# Redesigning a nanobody against a DUF3192 protein

The target is a DUF3192 domain-containing protein from Segatella buccae, possibly just one domain of it: MSRFAREPVKLGMTKSEVVAKMGTPFRTDTYMEGEKHIDVLYYKENLRVGVTPYDVTTTLLFEDGILKSIKQDDKLLQENSVKVDIDKK

The starting nanobody is: EVQLVESGGGLVRAGGSLRLSCAASLRFDPNRVHIMGWFRQDPGKEREFVAAISWRSGLISYPDSVKGRFTISKDNARNAVYLQMNNLKPEDTAVYYCAVQPLLLDGAAVVRYWGQGTQVTVSS

A model of the two together, with the target as the first chain:
Amino acid sequence: MSRFAREPVKLGMTKSEVVAKMGTPFRTDTYMEGEKHIDVLYYKENLRVGVTPYDVTTTLLFEDGILKSIKQDDKLLQENSVKVDIDKK
Amino acid sequence: EVQLVESGGGLVRAGGSLRLSCAASLRFDPNRVHIMGWFRQDPGKEREFVAAISWRSGLISYPDSVKGRFTISKDNARNAVYLQMNNLKPEDTAVYYCAVQPLLLDGAAVVRYWGQGTQVTVSS
């Protein structure tokens, strides 16, 4: 079950509020775009859809500390990583 | 809120085919992951997973019991998913439910939305 589906993150939240809800992001990018301070927080989750594991990345873009964009992408979790762990048993 | 309307159920002989359709009342946000799919239920049992597709990526999942016989697909323009069921067996008899689970809800608790169900009956 995705953390973002259980503990909703919504536009307008501060970066502190999001980190308090979701914990430490996997990756953070910080830069200036004109006069705006941009932070991008990346969260990575494993999600099962039926029996198939998916890797879901949620990308959160903050302008001047305020959440302005939420984007999600999913891909098939690499089966070799899962298979190797199972085969070692 | 999302409303799901199922159609395409019915009575068919073993070995036959049916195509189920499920239309959603809302267009999904293309920047978010929504998992849409089908479950089925025998009386007195829990709902059993049948097929799922990610609206964002198009990635598909089936259990072994239907793999090779059932095909899920989506139609972005019609905001719908389909379940093509081939080589039907009597054990496929069940009420089939369409479901969608958005992975991010603004200000709301996580829910999975269900259709009303459509009966599929496979006779010997």
């Amino acid at each position: 079950m995705s953390r973002f589906a259980r503990e909703p993150v919504k536009l307008g939240m501060t970066k502190s509020e999001v980190v308090a809800k979701m914990g430490t992001p996997f990756r953070t990018d910080t830069y200036m775009e004109g006069e705006k301070h941009i932070d991008v927080l990346y969260y990575k989750e494993n999600l099962r859809v039926g029996v198939t594991p998916y890797d879901v990345t949620t990308t959160l873009l903050f302008e001047d500390g305020i959440l302005k964009s939420i984007k999600q992408d999913d891909k098939l979790l690499q089966e070799n990583s899962v298979k190797v762990d199972i085969d070692k048993k | 809120e999302v409303q799901l309307v199922e159609s395409g159920g019915g009575l068919v002989r073993a070995g036959g085919s049916l195509r189920l359709s499920c239309a959603a009342s809302l267009r999904f946000d293309p920047n978010r992951v929504h998992i849409m799919g089908w479950f089925r239920q025998d009386p007195g049992k829990e709902r059993e997973f049948v097929a799922a597709i990610s609206w964002r990526s198009g990635l598909i999942s089936y259990p072994d019991s239907v793999k090779g016989r059932f095909t899920i697909s989506k139609d972005n323009a019609r905001n719908a998913v389909y379940l093509q069921m081939n080589n039907l067996k009597p054990e496929d008899t069940a009420v089939y439910y369409c479901a969608v689970q958005p992975l991010l809800l603004d200000g709301a608790a996580v829910v999975r939305y269900w259709g009303q169900g459509t009966q599929v009956t496979v006779s010997s």

Numbering runs sequentially along each chain, without an antibody scheme. All structures and binding changes here come from a computational model, not from experiment.

The site centers on the target's strands. The nanobody's CDR1 loop lies along target residues Lys71 to Asp74, CDR2 reaches Thr52, Tyr54 and Asp74, and CDR3 meets Leu47 and Val56. Each mutant is compared with the working design, the best so far.

## L26W, G58D, L104I and G107R

The nanobody's Leu26, Gly58 and Gly107 have no lasting target contact, and its Leu104 only grazes target Gln72. What comes of replacing them together?

Prediction: The mutant is a better predicted binder and becomes the working design. Trp26 rests against target Arg3 and Phe4, Ile104 brushes target Glu7, and Arg107 just reaches target Lys21 and Met22, while Asp58 stays free. Nanobody Leu103 also gains packing and a backbone hydrogen bond with target Gln72. The added aromatic surface may help, but no single replacement can be credited.

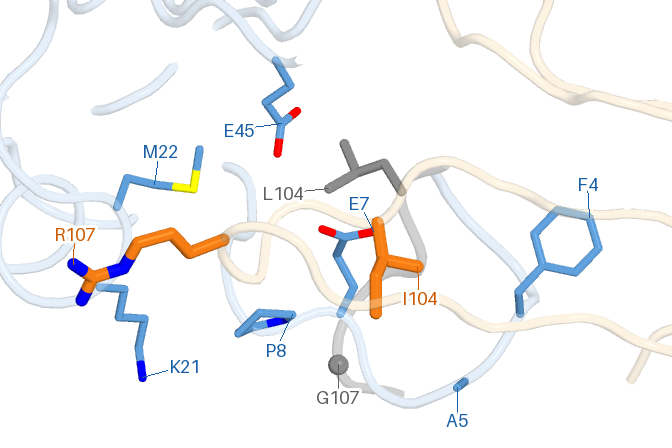
L104I and G107R near target Glu7, Lys21 and Met22, with old side chains gray, new ones orange and target residues blue. Throughout, dashed lines are the polar contacts of just the one model drawn; only those that persist from model to model count as bonds in the text.

## V100E

Nanobody Val100, in CDR3, makes no steady contact with the target. Can it take a charge?

Prediction: V100E is expected to hurt badly, and the model cannot place the mutant with confidence. Valine may support the base of the loop, where a charge could be costly to bury.

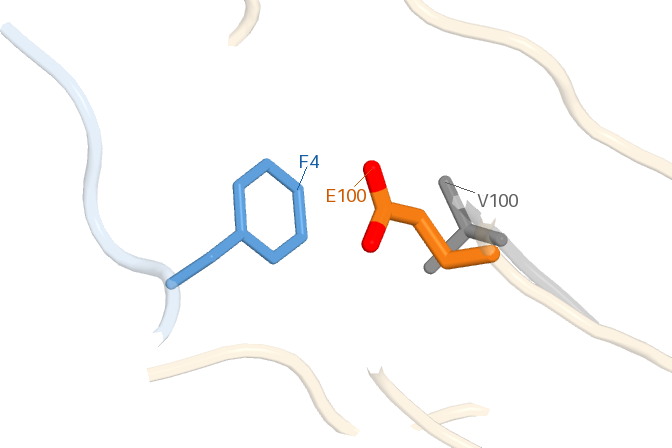
V100E laid onto the earlier pose, near target Phe4.

## L105I

The nanobody's Leu105, in CDR3, nestles among target Val9, Met22, Thr58 and Ile70. Does its isomer do the same job?

Prediction: The modelled interaction gets weaker. Ile105 keeps the other partners but loses target Ile70. Isoleucine branches closer to the backbone, which probably fits this largely hydrophobic patch less well.

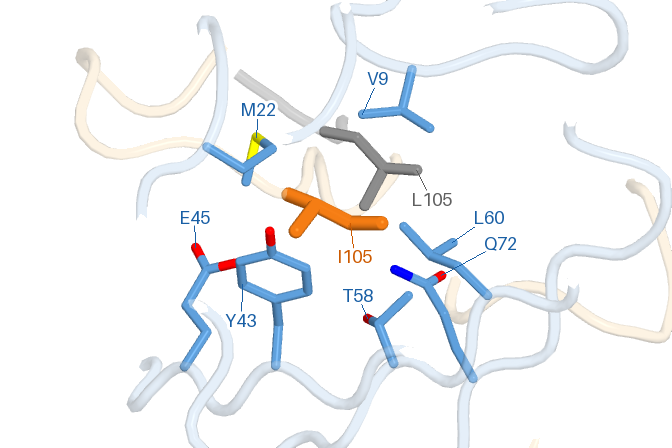
L105I among target Val9, Met22 and Thr58.

## L59V

In CDR2, nanobody Leu59 lies against target Tyr54, Lys75 and Leu76. What if it is shortened?

Prediction: L59V is predicted to be neutral, and leucine stays. Val59 gives up target Lys75, and a few contacts fade elsewhere, but it still meets target Tyr54 and Leu76, which may be enough.

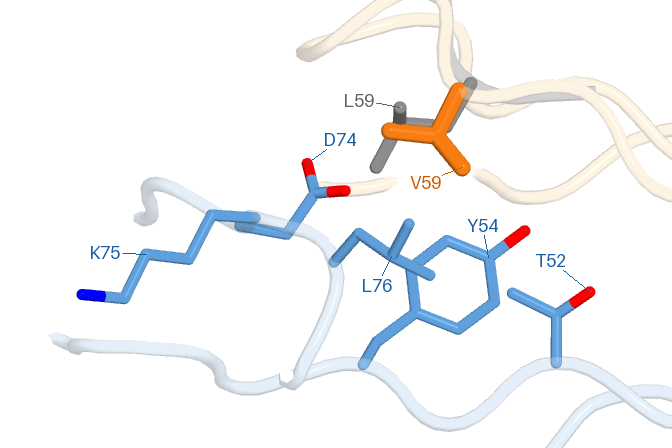
L59V beside target Tyr54, Lys75 and Leu76.

## F28I, D29E, R32L and D106I

Nanobody Arg32 forms a salt bridge with target Glu7, hydrogen-bonds to target Gln72, and leans on that residue and target Ile70. The nanobody's Asp106 touches target Pro8, while its Phe28 and Asp29 have no regular partners. How does this combination fare?

Prediction: The mutant is a poorer predicted binder. Leu32 preserves the packing but neither polar interaction, and Ile106 moves to target Glu45. The missing salt bridge is a plausible cause, though the replacements cannot be separated here.

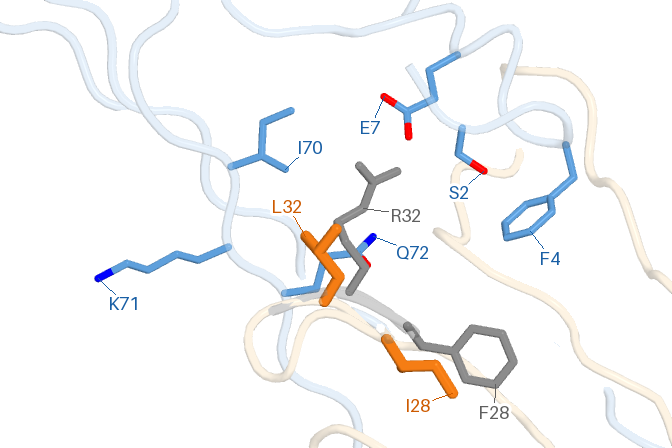
R32L and F28I near target Glu7, Ile70 and Gln72.

## R56E

The nanobody's Arg56, in CDR2, makes a salt bridge with target Asp73 and a hydrogen bond to the backbone of target Gln72. What does reversing its charge do?

Prediction: R56E is predicted to be deleterious, and no reliable pose emerges. Glutamate would face target Asp73 and Asp74, likely turning attraction into repulsion.

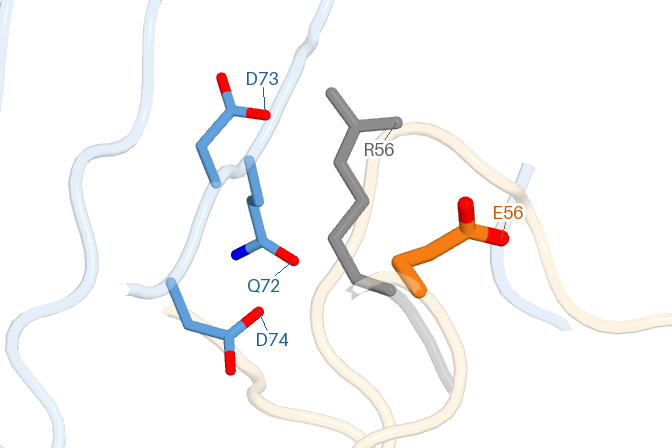
R56E laid onto the earlier pose, beside target Gln72, Asp73 and Asp74.

## I60F

Nanobody Ile60, also in CDR2, has no persistent target partner. Would an aromatic ring suit this position?

Prediction: The replacement is expected to hurt. The resulting pose is too uncertain to interpret, so contacts offer no explanation.

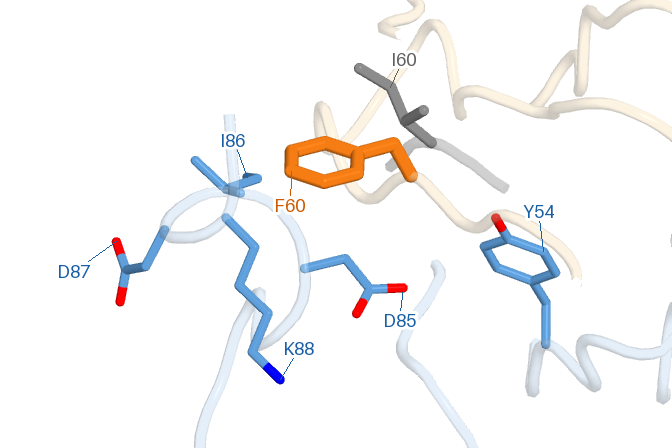
I60F with target Tyr54, Asp85 and Ile86.

## L105N

Nanobody Leu105 still occupies the patch formed by target Val9, Met22, Thr58 and Ile70. Can a polar residue of similar size stand in?

Prediction: Modelled binding weakens. The pose shifts, Asn105 merely skims target Phe4, and nanobody Arg32 loses its salt bridge to target Glu7. Together with L105I, this suggests that both leucine's shape and its hydrophobicity matter.

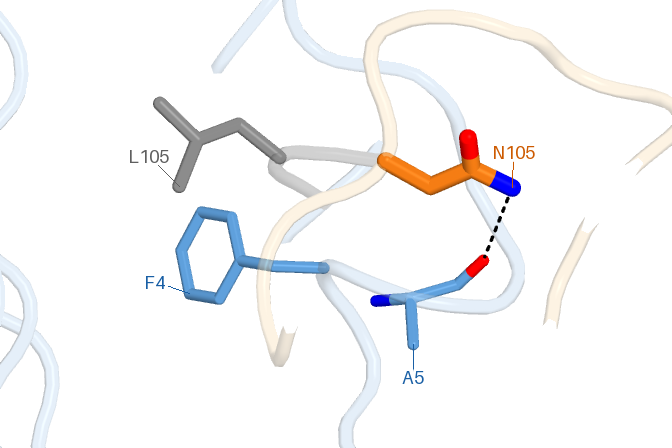
L105N near target Phe4 and Ala5, with the old binder laid onto the new pose.

## N31Y

In CDR1, nanobody Asn31 rests on target Lys71 and shares a backbone-to-backbone hydrogen bond with target Gln72. What happens with a larger side chain?

Prediction: N31Y is expected to help, and it joins the working design. Tyr31 keeps the same partners, and its ring may cover more of the lysine's hydrocarbon stem. Farther away, nanobody Leu59 gains a backbone hydrogen bond to target Tyr54, and nanobody Ser61 settles against target Val49.

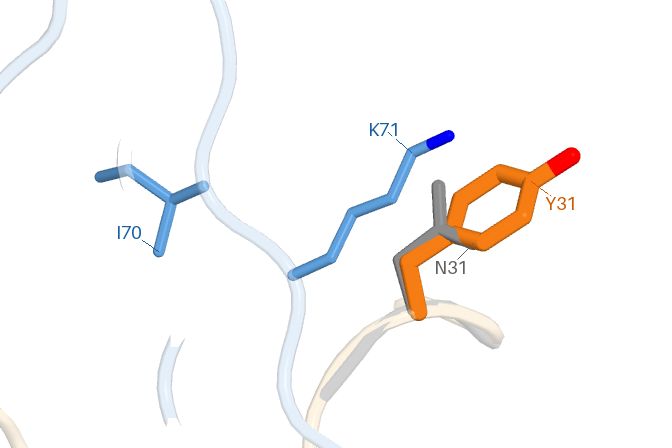
N31Y beside target Ile70 and Lys71.

## D106G

The nanobody's Asp106, in CDR3, sits against target Pro8. Does removing its side chain matter?

Prediction: The modelled interaction is essentially unchanged, so aspartate is kept. Gly106 only brushes target Pro8 and its surroundings, while other contacts come and go. The acid itself seems to contribute little.

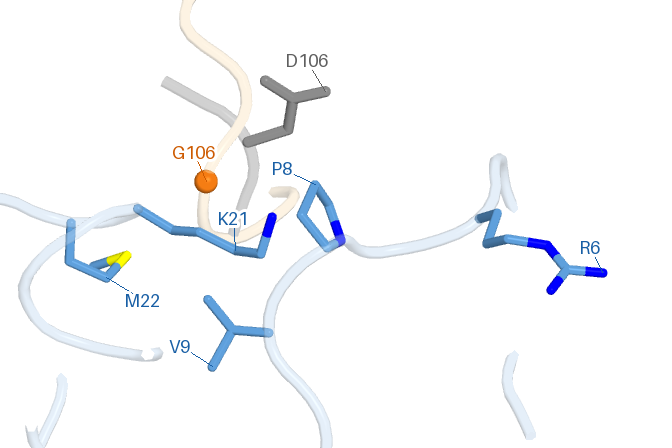
D106G near target Pro8, Val9, Lys21 and Met22.

## I60W

In the current working design, nanobody Ile60 grazes target Tyr54. What does tryptophan do here?

Prediction: This mutant is a much poorer predicted binder. Trp60 adds a backbone hydrogen bond to target Tyr54 and touches target Asp85, but nanobody Leu105 loses its backbone bond to target Glu7. Since phenylalanine also fared poorly, bulky rings may disturb CDR2 despite any new contacts.

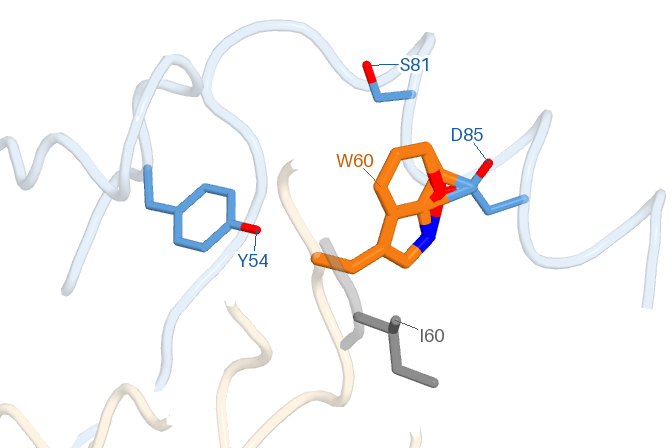
I60W with target Tyr54, Ser81 and Asp85.

## Y113E

Nanobody Tyr113, in CDR3, presses against target Phe4 and hydrogen-bonds to the backbone of target Ala5. Can glutamate substitute?

Prediction: Y113E is predicted to be strongly deleterious, leaving no trustworthy pose. A charged side chain is probably a poor partner for the target's phenyl ring.

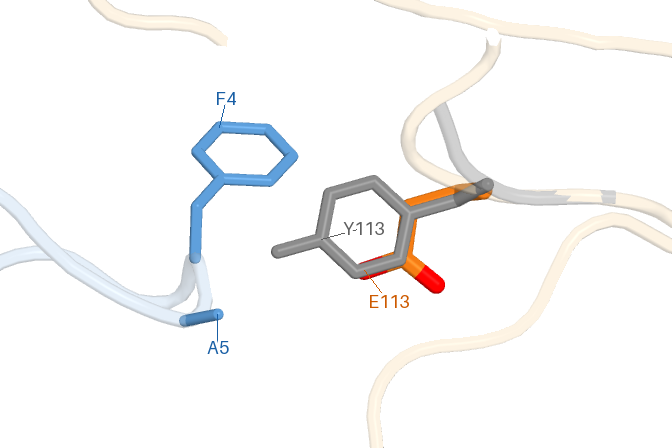
Y113E laid onto the earlier pose, beside target Phe4 and Ala5.

## Y31N, R32E, S61A and L103F

On the nanobody, Tyr31 covers target Lys71, Arg32 pairs with target Glu7, and Ser61 hydrogen-bonds to target Thr52 and the Val49 backbone. Its Leu103 fits among target Glu45, Leu47, Val56 and Gln72. What if all four change?

Prediction: The modelled interaction gets far weaker, with no dependable pose. The mutant undoes N31Y, would put an acid opposite target Glu7, removes a hydroxyl and may crowd the site at 103. Any of these could contribute.

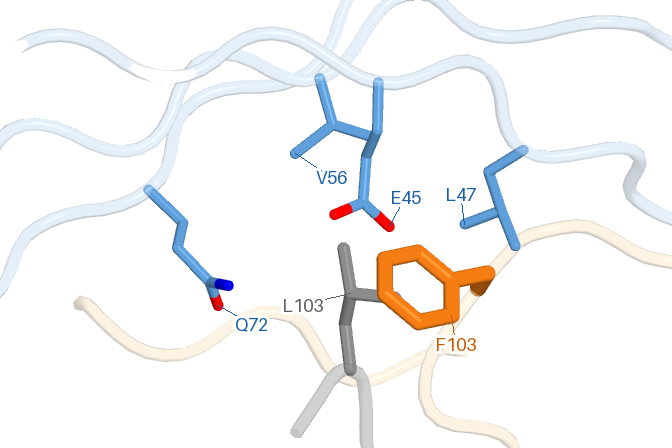
L103F laid onto the earlier pose, among target Glu45, Leu47, Val56 and Gln72.

## M36V

Nanobody Met36, in CDR1, makes no sustained contact with the target. Does a smaller, branched residue make a difference?

Prediction: M36V is predicted to be beneficial and is carried forward. Val36 does not engage the target either, and a few contacts elsewhere disappear, so the interface does not explain the gain. Valine might give the loop better internal support.

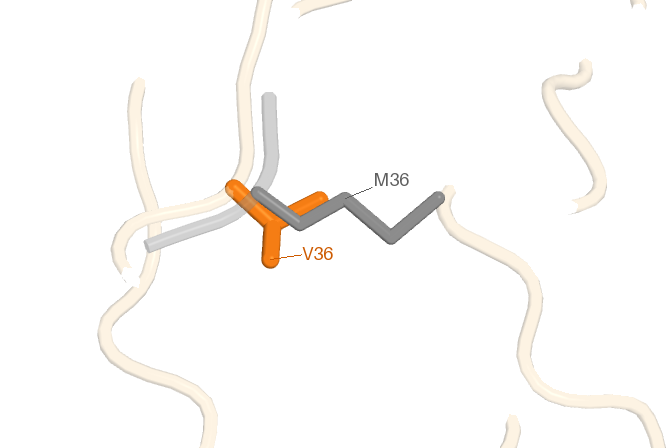
M36V, with no target residue close enough to draw.

## S54A, S61L, L103I and D106N

The nanobody's Ser54 hydrogen-bonds to target Asp74, and its Ser61 to target Val49 and Thr52. In CDR3, Leu103 spans target Glu45, Leu47, Val56 and Gln72, and Asp106 meets target Pro8. How do these replacements combine?

Prediction: They are expected to hurt considerably. The pose moves, both serines' hydrogen bonds vanish, and Ile103 loses target Glu45 and Leu47. Leu61 reaches target Leu76 and Asn106 finds target Met22 and Glu45, apparently without compensating.

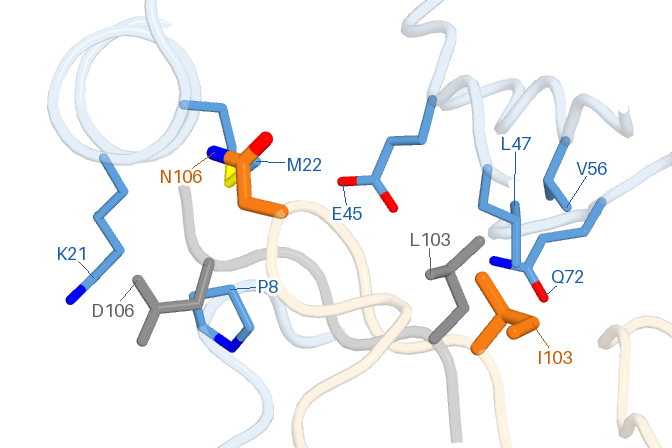
L103I and D106N near target Met22, Glu45, Leu47 and Val56.

## P102I

Nanobody Pro102, in CDR3, lies on target Phe4. Will another nonpolar residue serve?

Prediction: The mutant is a far poorer predicted binder. Ile102 still touches target Phe4, but CDR2 loses contacts with target Val49, Tyr54 and Asp74, even as others form elsewhere. Proline's rigid backbone may be what holds CDR3 in a suitable shape.

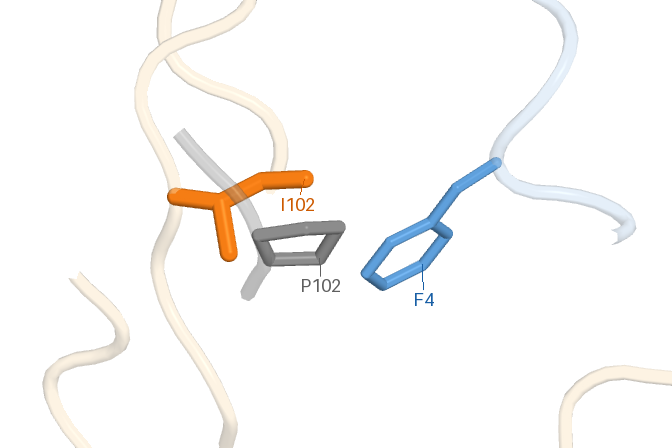
P102I beside target Phe4.

## R32N

Nanobody Arg32 links target Glu7, Ile70 and Gln72. What happens when it alone becomes shorter and uncharged?

Prediction: Modelled binding weakens sharply, and the mutant's placement is uncertain. Asparagine cannot form the salt bridge and probably lacks the reach. This single replacement supports the suspicion that losing arginine contributed to the earlier R32L and R32E results.

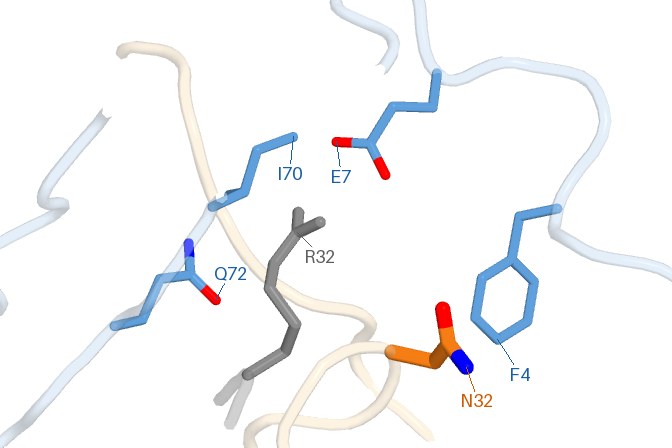
R32N laid onto the earlier pose, near target Glu7, Ile70 and Gln72.

## L103P, I104L, D106G and R107G

Nanobody Leu103 packs into the site around target Leu47 and bonds through its backbone to target Gln72. Its neighbors Ile104, Asp106 and Arg107 respectively graze target Arg6 and Glu7, touch target Pro8, and hydrogen-bond to the target's Met22 backbone. How does the rewritten loop perform?

Prediction: The combination is predicted to be highly deleterious. The pose changes, and Leu104 takes over the contacts with target Glu45, Leu47 and Gln72, while Pro103 and the glycines make only glancing contact. Proline has no backbone NH to donate and glycines add flexibility, so the loop may have slipped out of register.

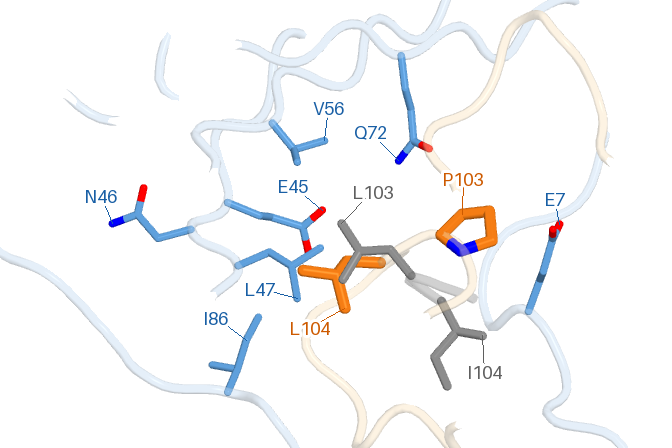
I104L and L103P near target Glu45, Leu47 and Gln72.

## H34Q

The nanobody's His34, in CDR1, only just reaches target Phe4. Can glutamine take its place?

Prediction: H34Q is expected to hurt greatly. Gln34 has no stable target contact, and although some contacts appear elsewhere, nanobody Ser61 loses packing with target Val49 and nanobody Leu103 with target Glu45. These modest changes hardly explain the drop; the histidine may brace the loops.

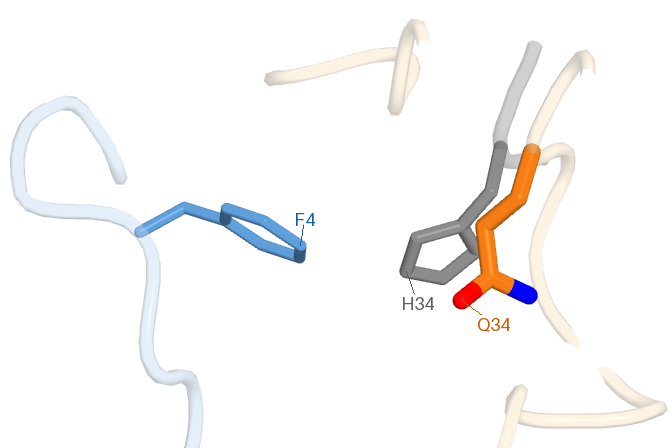
H34Q near target Phe4.

## The final design

The best design overall carries L26W, N31Y, M36V, G58D, L104I and G107R. It is a far better predicted binder than the start, with a confidently modelled interface.

Its sequence is: EVQLVESGGGLVRAGGSLRLSCAASWRFDPYRVHIVGWFRQDPGKEREFVAAISWRSDLISYPDSVKGRFTISKDNARNAVYLQMNNLKPEDTAVYYCAVQPLILDRAAVVRYWGQGTQVTVSS

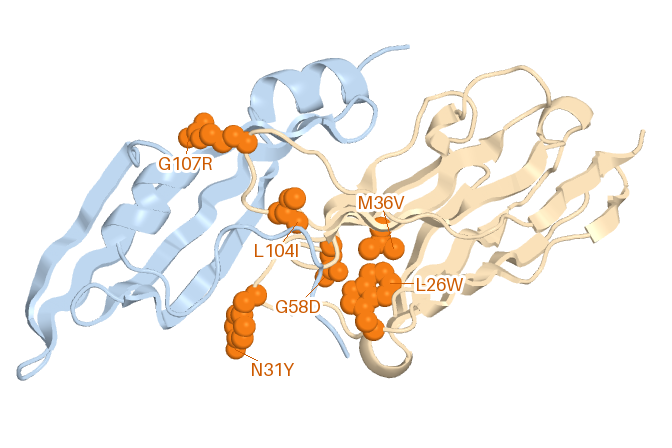
The final complex, with the target pale blue, the nanobody pale orange and side chains that differ from the start as orange spheres.

## What this target wants from a binder

The predictions favor well-fitted nonpolar packing. Nanobody Leu105 fills the patch around target Val9, Met22 and Ile70, and nanobody Leu103 covers target Leu47 and Val56, though 103 was never changed alone. Target Phe4 is met by the nanobody's Trp26, Pro102 and Tyr113, and target Lys71 is better served by tyrosine than asparagine at nanobody position 31.

They also favor nanobody arginines at 32 and 56, facing target Glu7 and Asp73. Target Gln72 takes hydrogen bonds from all three loops, and the nanobody's serines at 54, 57 and 61 supply hydroxyls to target Asp74 and Thr52.

On the nanobody, positions 59 and 106 tolerate smaller residues, and 36 prefers valine to methionine. The model argues against acids at 56, 100 and 113, large rings at 60, and giving up Arg32, His34, Pro102 or Leu105. Even residues with little target contact can matter, probably by shaping the loops.